# Mutating a minibinder against an acyl carrier protein

The starting design is a 71-residue minibinder that lays two helices across an acyl carrier protein from Bacteroidota. All structures and effects on binding described here are computed predictions, not laboratory measurements.

Target sequence: MLLCKKEQFIYLIACISGKKKVPLHLDLQNYINNNQKITIMSEIESKVKAIIVDKLGVDEAEVVATASFTNDLGADSLDTVELIMEFEKEFGINIPDDQAEKITTVGDAISYIEANAK

Starting design: SPEEVAEKVEDMLMFSPRAMRVLIREFEEFVEAMAEEGAGSEEAEAAEEKFKESMEKFFERMRRKLEDILQ

Structure prediction before any mutation:
């Protein structure tokens, strides 16, 4: 990458000026509250990913919110039963069969756990 | 230890009924495909293979869970 240093420097100044001006100044209180909420969501997502990686033997990079357990991650129908049981155990929740049938993607699992975990 | 055995037995007892409901549903899908599409149809044959595969995996998992308990 052969770039003129003046143009790169101007790009950097514009980026820094734009970022410093808006997010830090207007949302300090909301930033604190959102940061705590984001941390809780990150813990749920991290634990869910760890369970999926462990049970299915997939690469962590393949475990994205839109990934289907059966179509994208290679889970069979009994793997999904095991996953549901592990989610119940890890998060201390109960997942009825009619709700478990609706959990087909990683995002579905995270959303359900988020709504039902305490 | 007795506590570890109890936990493994509970795990097996929690898995079994849920897995059986999956097997029953897959068997029902196979029977339905036979009734609607015909016994020799690609749909009925695929549903049969899915059910057979799930049955084999169920028994293998139950065997492994039992082995874990007995050790």

The target presents a hydrophobic patch of Leu78, Val81 and Met85, bordered by acidic residues. From binder helix 1, Phe15 rests against target Val81, Glu82 and Met85, while Arg18, Arg21 and Arg25 pair with target Glu88, Asp97 and Glu101, respectively. From helix 2, Lys57, Arg61 and Lys65 meet the acidic edge formed by target Asp76, Asp79 and Glu82.

Every mutation is in the binder, and each round is compared with the parent sequence, the best design so far.

## Round 1: Asp11Tyr + Arg21Met

What happens when two charged residues on helix 1 become neutral?

Result: The pair is predicted to weaken binding greatly and is dropped. Asp11 originally sits near the like-charged target Glu82, and Arg21 forms a salt bridge with target Asp97. The variant cannot be placed reliably, so its contacts are unknown and neither mutation can be singled out.

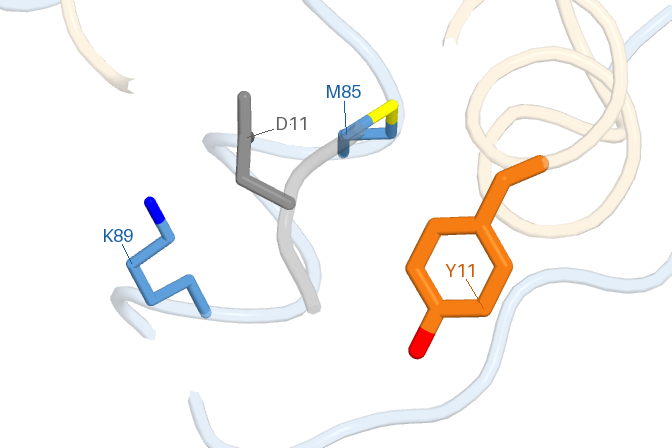
Asp11Tyr is overlaid on the earlier pose near target Met85 and Lys89, with the old side chain gray, the new one orange and target residues blue. In every panel, a dashed line is a polar contact in that particular model; the text goes by what most predictions agree on, which may be fewer bonds.

## Round 2: Pro17Arg

How does arginine compare with a proline in helix 1?

Result: The modelled interface improves, and Pro17Arg joins the parent sequence. Neither residue makes a lasting target contact here, but binder Met14 now meets target Met85, and binder Arg18 gains a hydrogen bond to the backbone of target Ile95. Proline disrupts helical hydrogen bonding, so its removal may let these neighbours settle better.

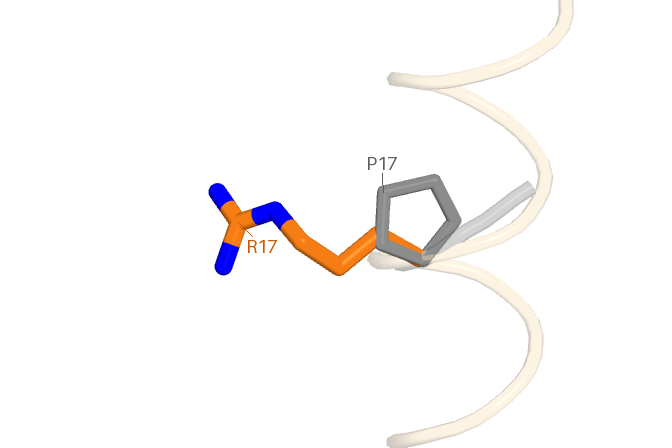
Pro17Arg is shown with no target residue close enough to draw.

## Round 3: Phe15Val

What follows when this aromatic ring on helix 1 becomes a small, branched side chain?

Result: Phe15Val is expected to hurt binding badly and is not kept. Phenylalanine covers target Val81, Glu82 and Met85, whereas the valine variant finds no dependable position. Valine is probably too short to span that surface.

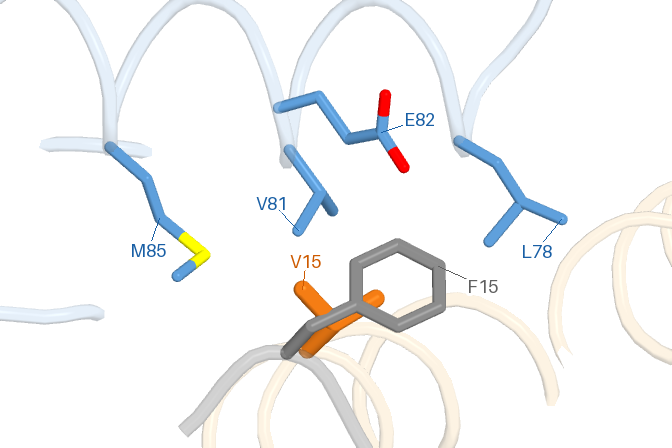
Phe15Val is shown with target Leu78, Val81, Glu82 and Met85.

## Round 4: Phe15Ile + Lys65Met

How does isoleucine fare there, together with methionine on helix 2?

Result: This variant severely underperforms in silico, leaving the parent sequence unchanged. It gives up both the ring over the hydrophobic patch and the salt bridge from Lys65 to target Glu82. No trustworthy arrangement emerges, and either loss could contribute.

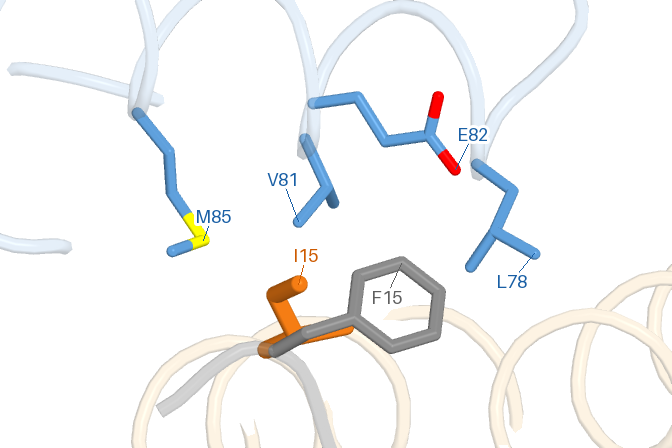
Phe15Ile appears beside target Leu78, Val81, Glu82 and Met85.

## Round 5: Met14Leu + Lys65Tyr

What do leucine on helix 1 and tyrosine on helix 2 bring?

Result: Together they are predicted to strengthen binding, and both are carried forward. Leu14 lies against target Met85 as methionine did, while Tyr65 replaces the salt bridge to target Glu82 with a hydrogen bond. Binder Phe15 now also reaches target Leu78, although binder Arg21 loses its pairing with target Asp97. Fuller coverage of the patch may explain the gain, which cannot be assigned to either mutation alone.

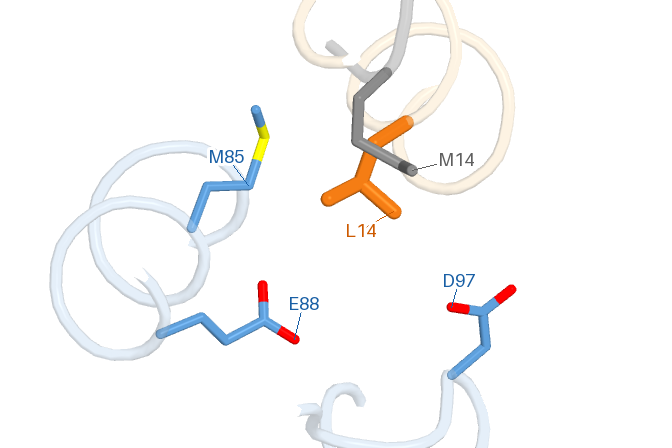
Met14Leu is shown with target Met85, Glu88 and Asp97.

## Round 6: Val5Thr + Glu53Asp + Ser54Thr

What is the effect of three modest substitutions across both helices?

Result: The variant outperforms the parent sequence in silico and takes its place. Position 5 on helix 1 and position 53 on helix 2 have no persistent target contact before or after. Ser54 only grazes target Ser77 and Leu78, whereas Thr54 nestles against Leu78. Its extra methyl group plausibly helps, though it is not tested separately. Meanwhile, binder Arg61 loses its hydrogen bond to the backbone of target Leu78.

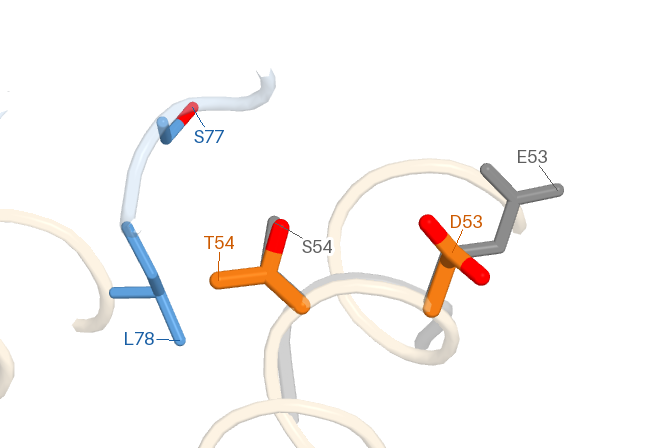
Ser54Thr and Glu53Asp are shown with target Ser77 and Leu78.

## Round 7: Phe15Met + Tyr65Asn

What if an aromatic residue on each helix gives way to a smaller one?

Result: The modelled interface deteriorates sharply, and both mutations are discarded. Met15 reaches target Leu78, Val81, Glu82 and Met85, just as phenylalanine does. Tyr65 by now only brushes target Glu82 and Met85, and Asn65 holds no contact. These small differences do not explain so large a drop, though flexible methionine may fill the site less well than a rigid ring.

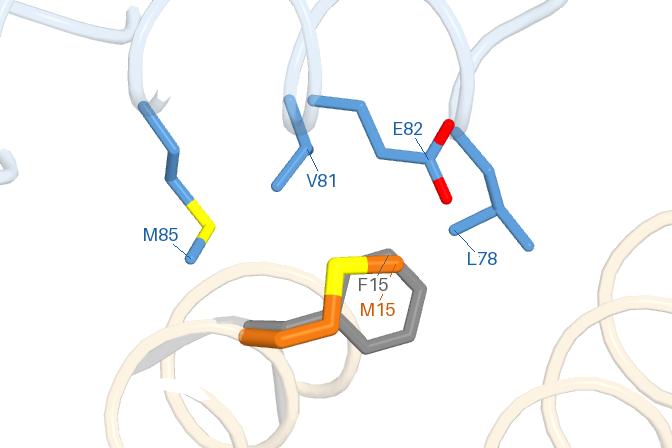
Phe15Met is drawn with target Leu78, Val81, Glu82 and Met85.

## Round 8: Arg21Ile

How does a hydrophobic side chain compare with arginine at this helix 1 position?

Result: Arg21Ile is predicted to impair binding, so arginine stays. In the parent sequence, Arg21 leans on target Asp97 and forms a salt bridge with target Glu101. Isoleucine keeps the Asp97 contact but cannot pair with a charge, a likely cost on this acidic edge.

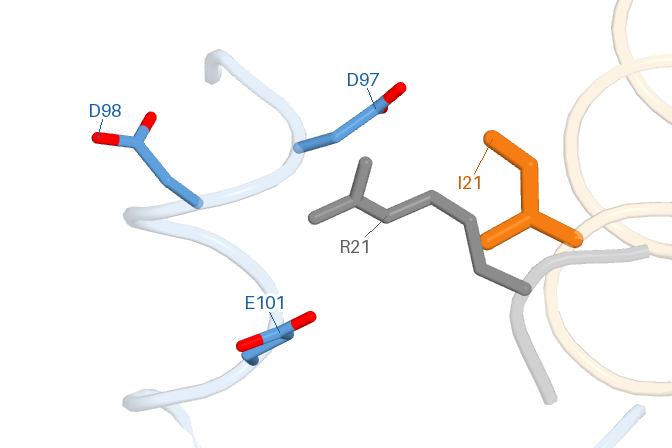
Arg21Ile is shown with target Asp97, Asp98 and Glu101.

## Round 9: Val22Glu

What does a negative charge do one position further along?

Result: The mutation is expected to hurt binding and is set aside. Val22 lightly touches target Ser77, Leu78 and Val81, and Glu22 skims only Ser77 and Val81. Binder Arg21 regains its salt bridge with target Asp97, but a carboxylate is probably ill suited beside a hydrophobic patch on an acidic protein.

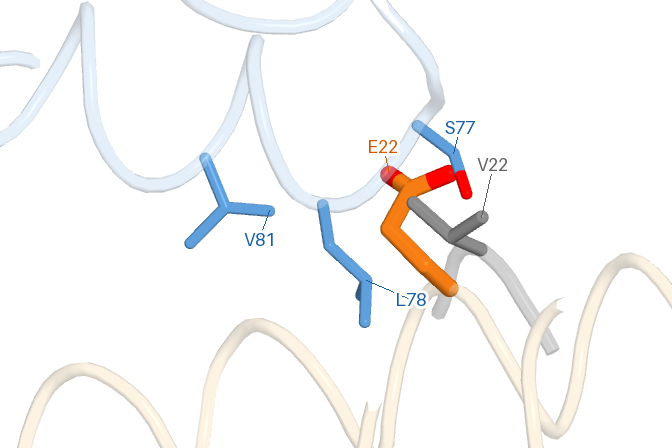
Val22Glu appears with target Ser77, Leu78 and Val81.

## Round 10: Phe15Leu + Arg21His + Arg61His

What comes of leucine at position 15, with histidine replacing an arginine on each helix?

Result: The combination is predicted to weaken binding severely and is not adopted. Leu15 retains only target Met85 from the ring's footprint. His21 stays against target Asp97 without the bridge to Glu101. Arg61 pairs with target Asp76, Asp79 and Glu82 and touches Leu78, whereas His61 contacts only Glu82, to which it hydrogen bonds. Hydrophobic coverage and charge pairing shrink together, so their effects cannot be separated.

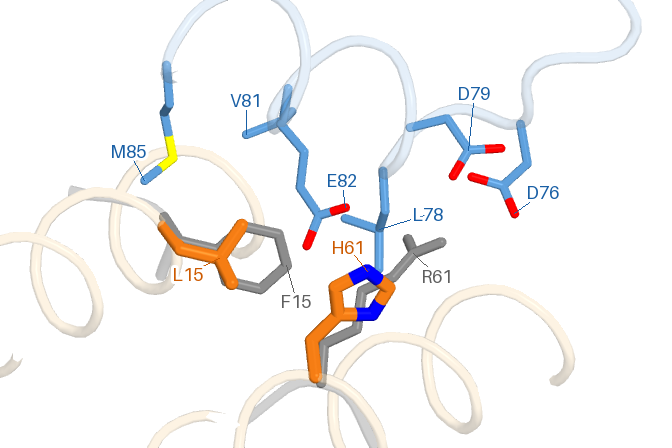
Phe15Leu and Arg61His are shown with target Asp76, Leu78, Asp79, Val81, Glu82 and Met85.

## Round 11: Glu28Ala

What does removing an acidic side chain from helix 1 do?

Result: Predicted binding is essentially unchanged, and the parent sequence stands. Neither glutamate nor alanine engages the target here, which fits the outcome. Binder Arg61 comes near the like-charged target Lys55 without evident cost.

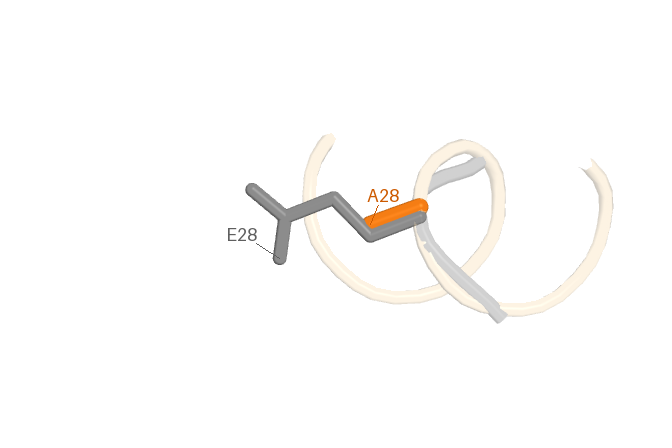
Glu28Ala is shown with no target residue near enough to draw.

## Round 12: Glu28Ala + Phe51Tyr

What if that mutation is combined with an added hydroxyl on helix 2?

Result: The pair performs about as well as the parent sequence in silico and is not retained. Both positions lack stable target contacts, with either the old or the new side chains.

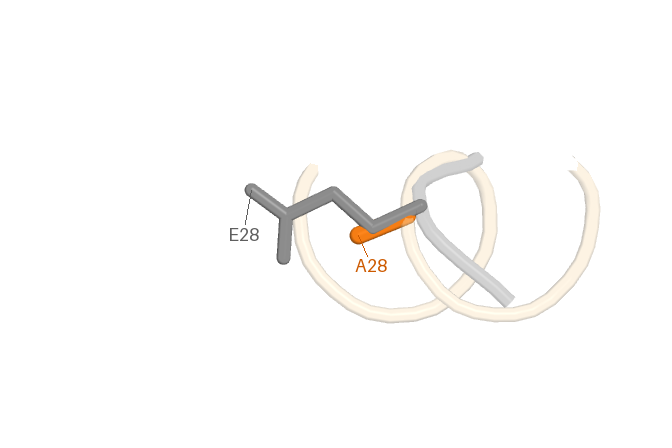
Glu28Ala is shown in the paired variant, with no target residue in drawing range.

## Round 13: Arg61Val

How does the design respond when this helix 2 arginine shrinks to valine?

Result: The modelled interface holds roughly level, and the parent sequence keeps Arg61. Valine gives up the salt bridges to target Asp76, Asp79 and Glu82 and the contact with Leu78, scarcely reaching Glu82. Binder Lys57 picks up target Leu78 and Asp79, which may compensate, while binder Arg64 approaches the like-charged target Lys55.

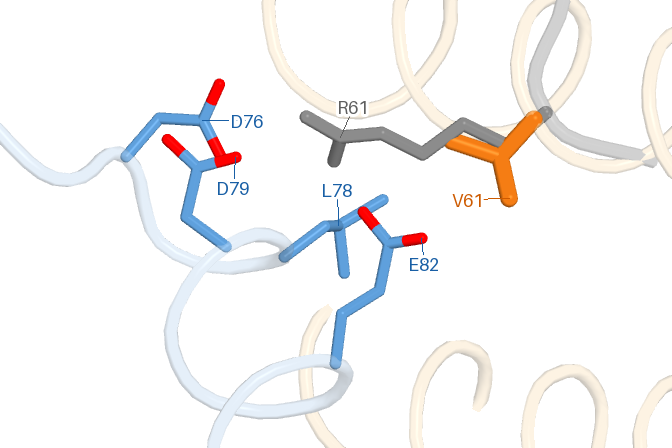
Arg61Val is drawn with target Asp76, Leu78, Asp79 and Glu82.

## Round 14: Arg21Gln + Arg61Leu

What happens when one arginine becomes an amide and another a hydrophobic residue?

Result: Little change in binding is predicted, and neither mutation is kept. Gln21 just brushes target Asp97 and loses the bridge to Glu101. Leu61 lies against target Leu78 and Glu82 without arginine's salt bridges, and binder Lys57 again takes up target Leu78 and Asp79. Binder Phe15 loses target Leu78, and binder Arg18 its hydrogen bond to target Ile95.

Gains and losses may cancel. The lost Glu101 bridge also may not wholly explain round 8, since polar glutamine could suit that acidic edge better than isoleucine.

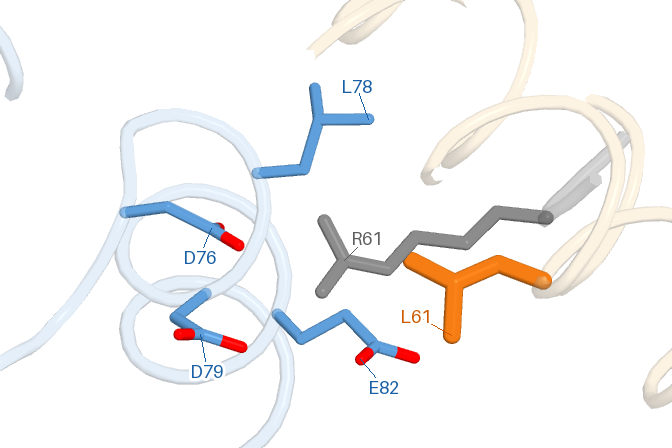
Arg61Leu appears with target Asp76, Leu78, Asp79 and Glu82.

## Round 15: Phe15Ile + Arg18Glu

How does isoleucine at position 15 combine with a charge reversal one helical turn away?

Result: These mutations are predicted to impair binding drastically and are rejected. In the parent sequence, Phe15 covers the patch, while Arg18 touches target Val81, pairs with Glu88 and Asp97, and hydrogen bonds to the Ile95 backbone. The variant has no reliable placement. Glutamate would likely repel those acids, but the ring is lost too, so the cause is not isolated.

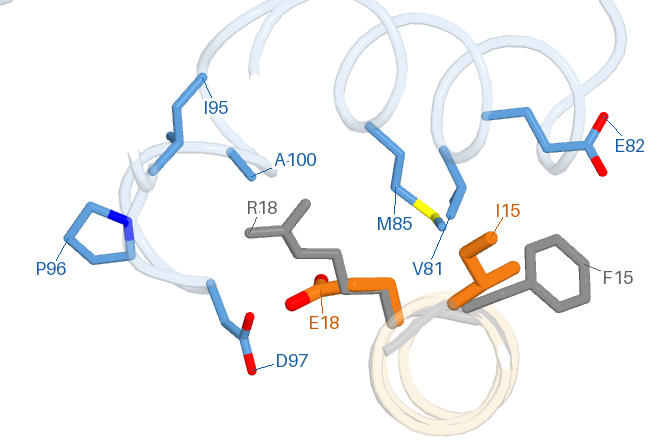
Arg18Glu and Phe15Ile are overlaid on the earlier pose with target Val81, Glu82, Met85, Ile95, Pro96, Asp97 and Ala100.

## Round 16: Phe15Trp

What does a larger aromatic side chain do at position 15?

Result: The modelled interface deteriorates greatly, so phenylalanine remains. Tryptophan still meets target Leu78, Val81 and Met85 but loses Glu82, against which binder Arg61 now rests. Given the valine result, the site appears to select for size and shape as well as hydrophobicity.

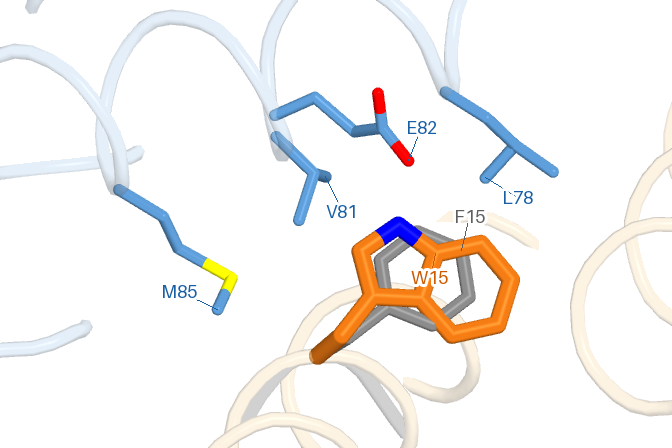
Phe15Trp is shown with target Leu78, Val81, Glu82 and Met85.

## The final design and what the target wants

The best design comes from round 6 and carries Val5Thr + Met14Leu + Pro17Arg + Glu53Asp + Ser54Thr + Lys65Tyr. It far outperforms the starting design in silico, and its interface is confidently predicted.

Final design: SPEETAEKVEDMLLFSRRAMRVLIREFEEFVEAMAEEGAGSEEAEAAEEKFKDTMEKFFERMRRYLEDILQ

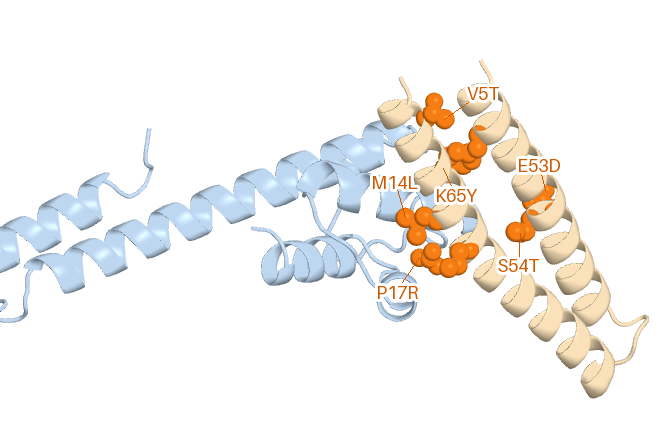
The final complex shows the target in pale blue and the binder in pale orange, with side chains that differ from the start as orange spheres.

The predictions favor phenylalanine at binder position 15, spanning target Leu78, Val81, Glu82 and Met85. Every variant that replaces it fares far worse, although only valine and tryptophan are tested alone. Binder Leu14 against target Met85 and binder Thr54 against target Leu78 extend this core, each having arrived alongside other mutations.

Around the core, the predictions favor positive and polar side chains. Binder Arg18 pairs with target Glu88 and Asp97, binder Arg21 with target Glu101, and binder Lys57 with target Asp76. Arginine is preferred to proline at position 17, and in the final model it also pairs with target Asp97. Binder Asp11 and Glu26 add polar contacts with target Lys89 and Ser77, respectively. Position 61 tolerates valine or, alongside Gln21, leucine, so a well-connected residue is not always essential.

The predictions disfavor a smaller or bulkier side chain at position 15, isoleucine at 21, and negative charge at 22 and probably at 18.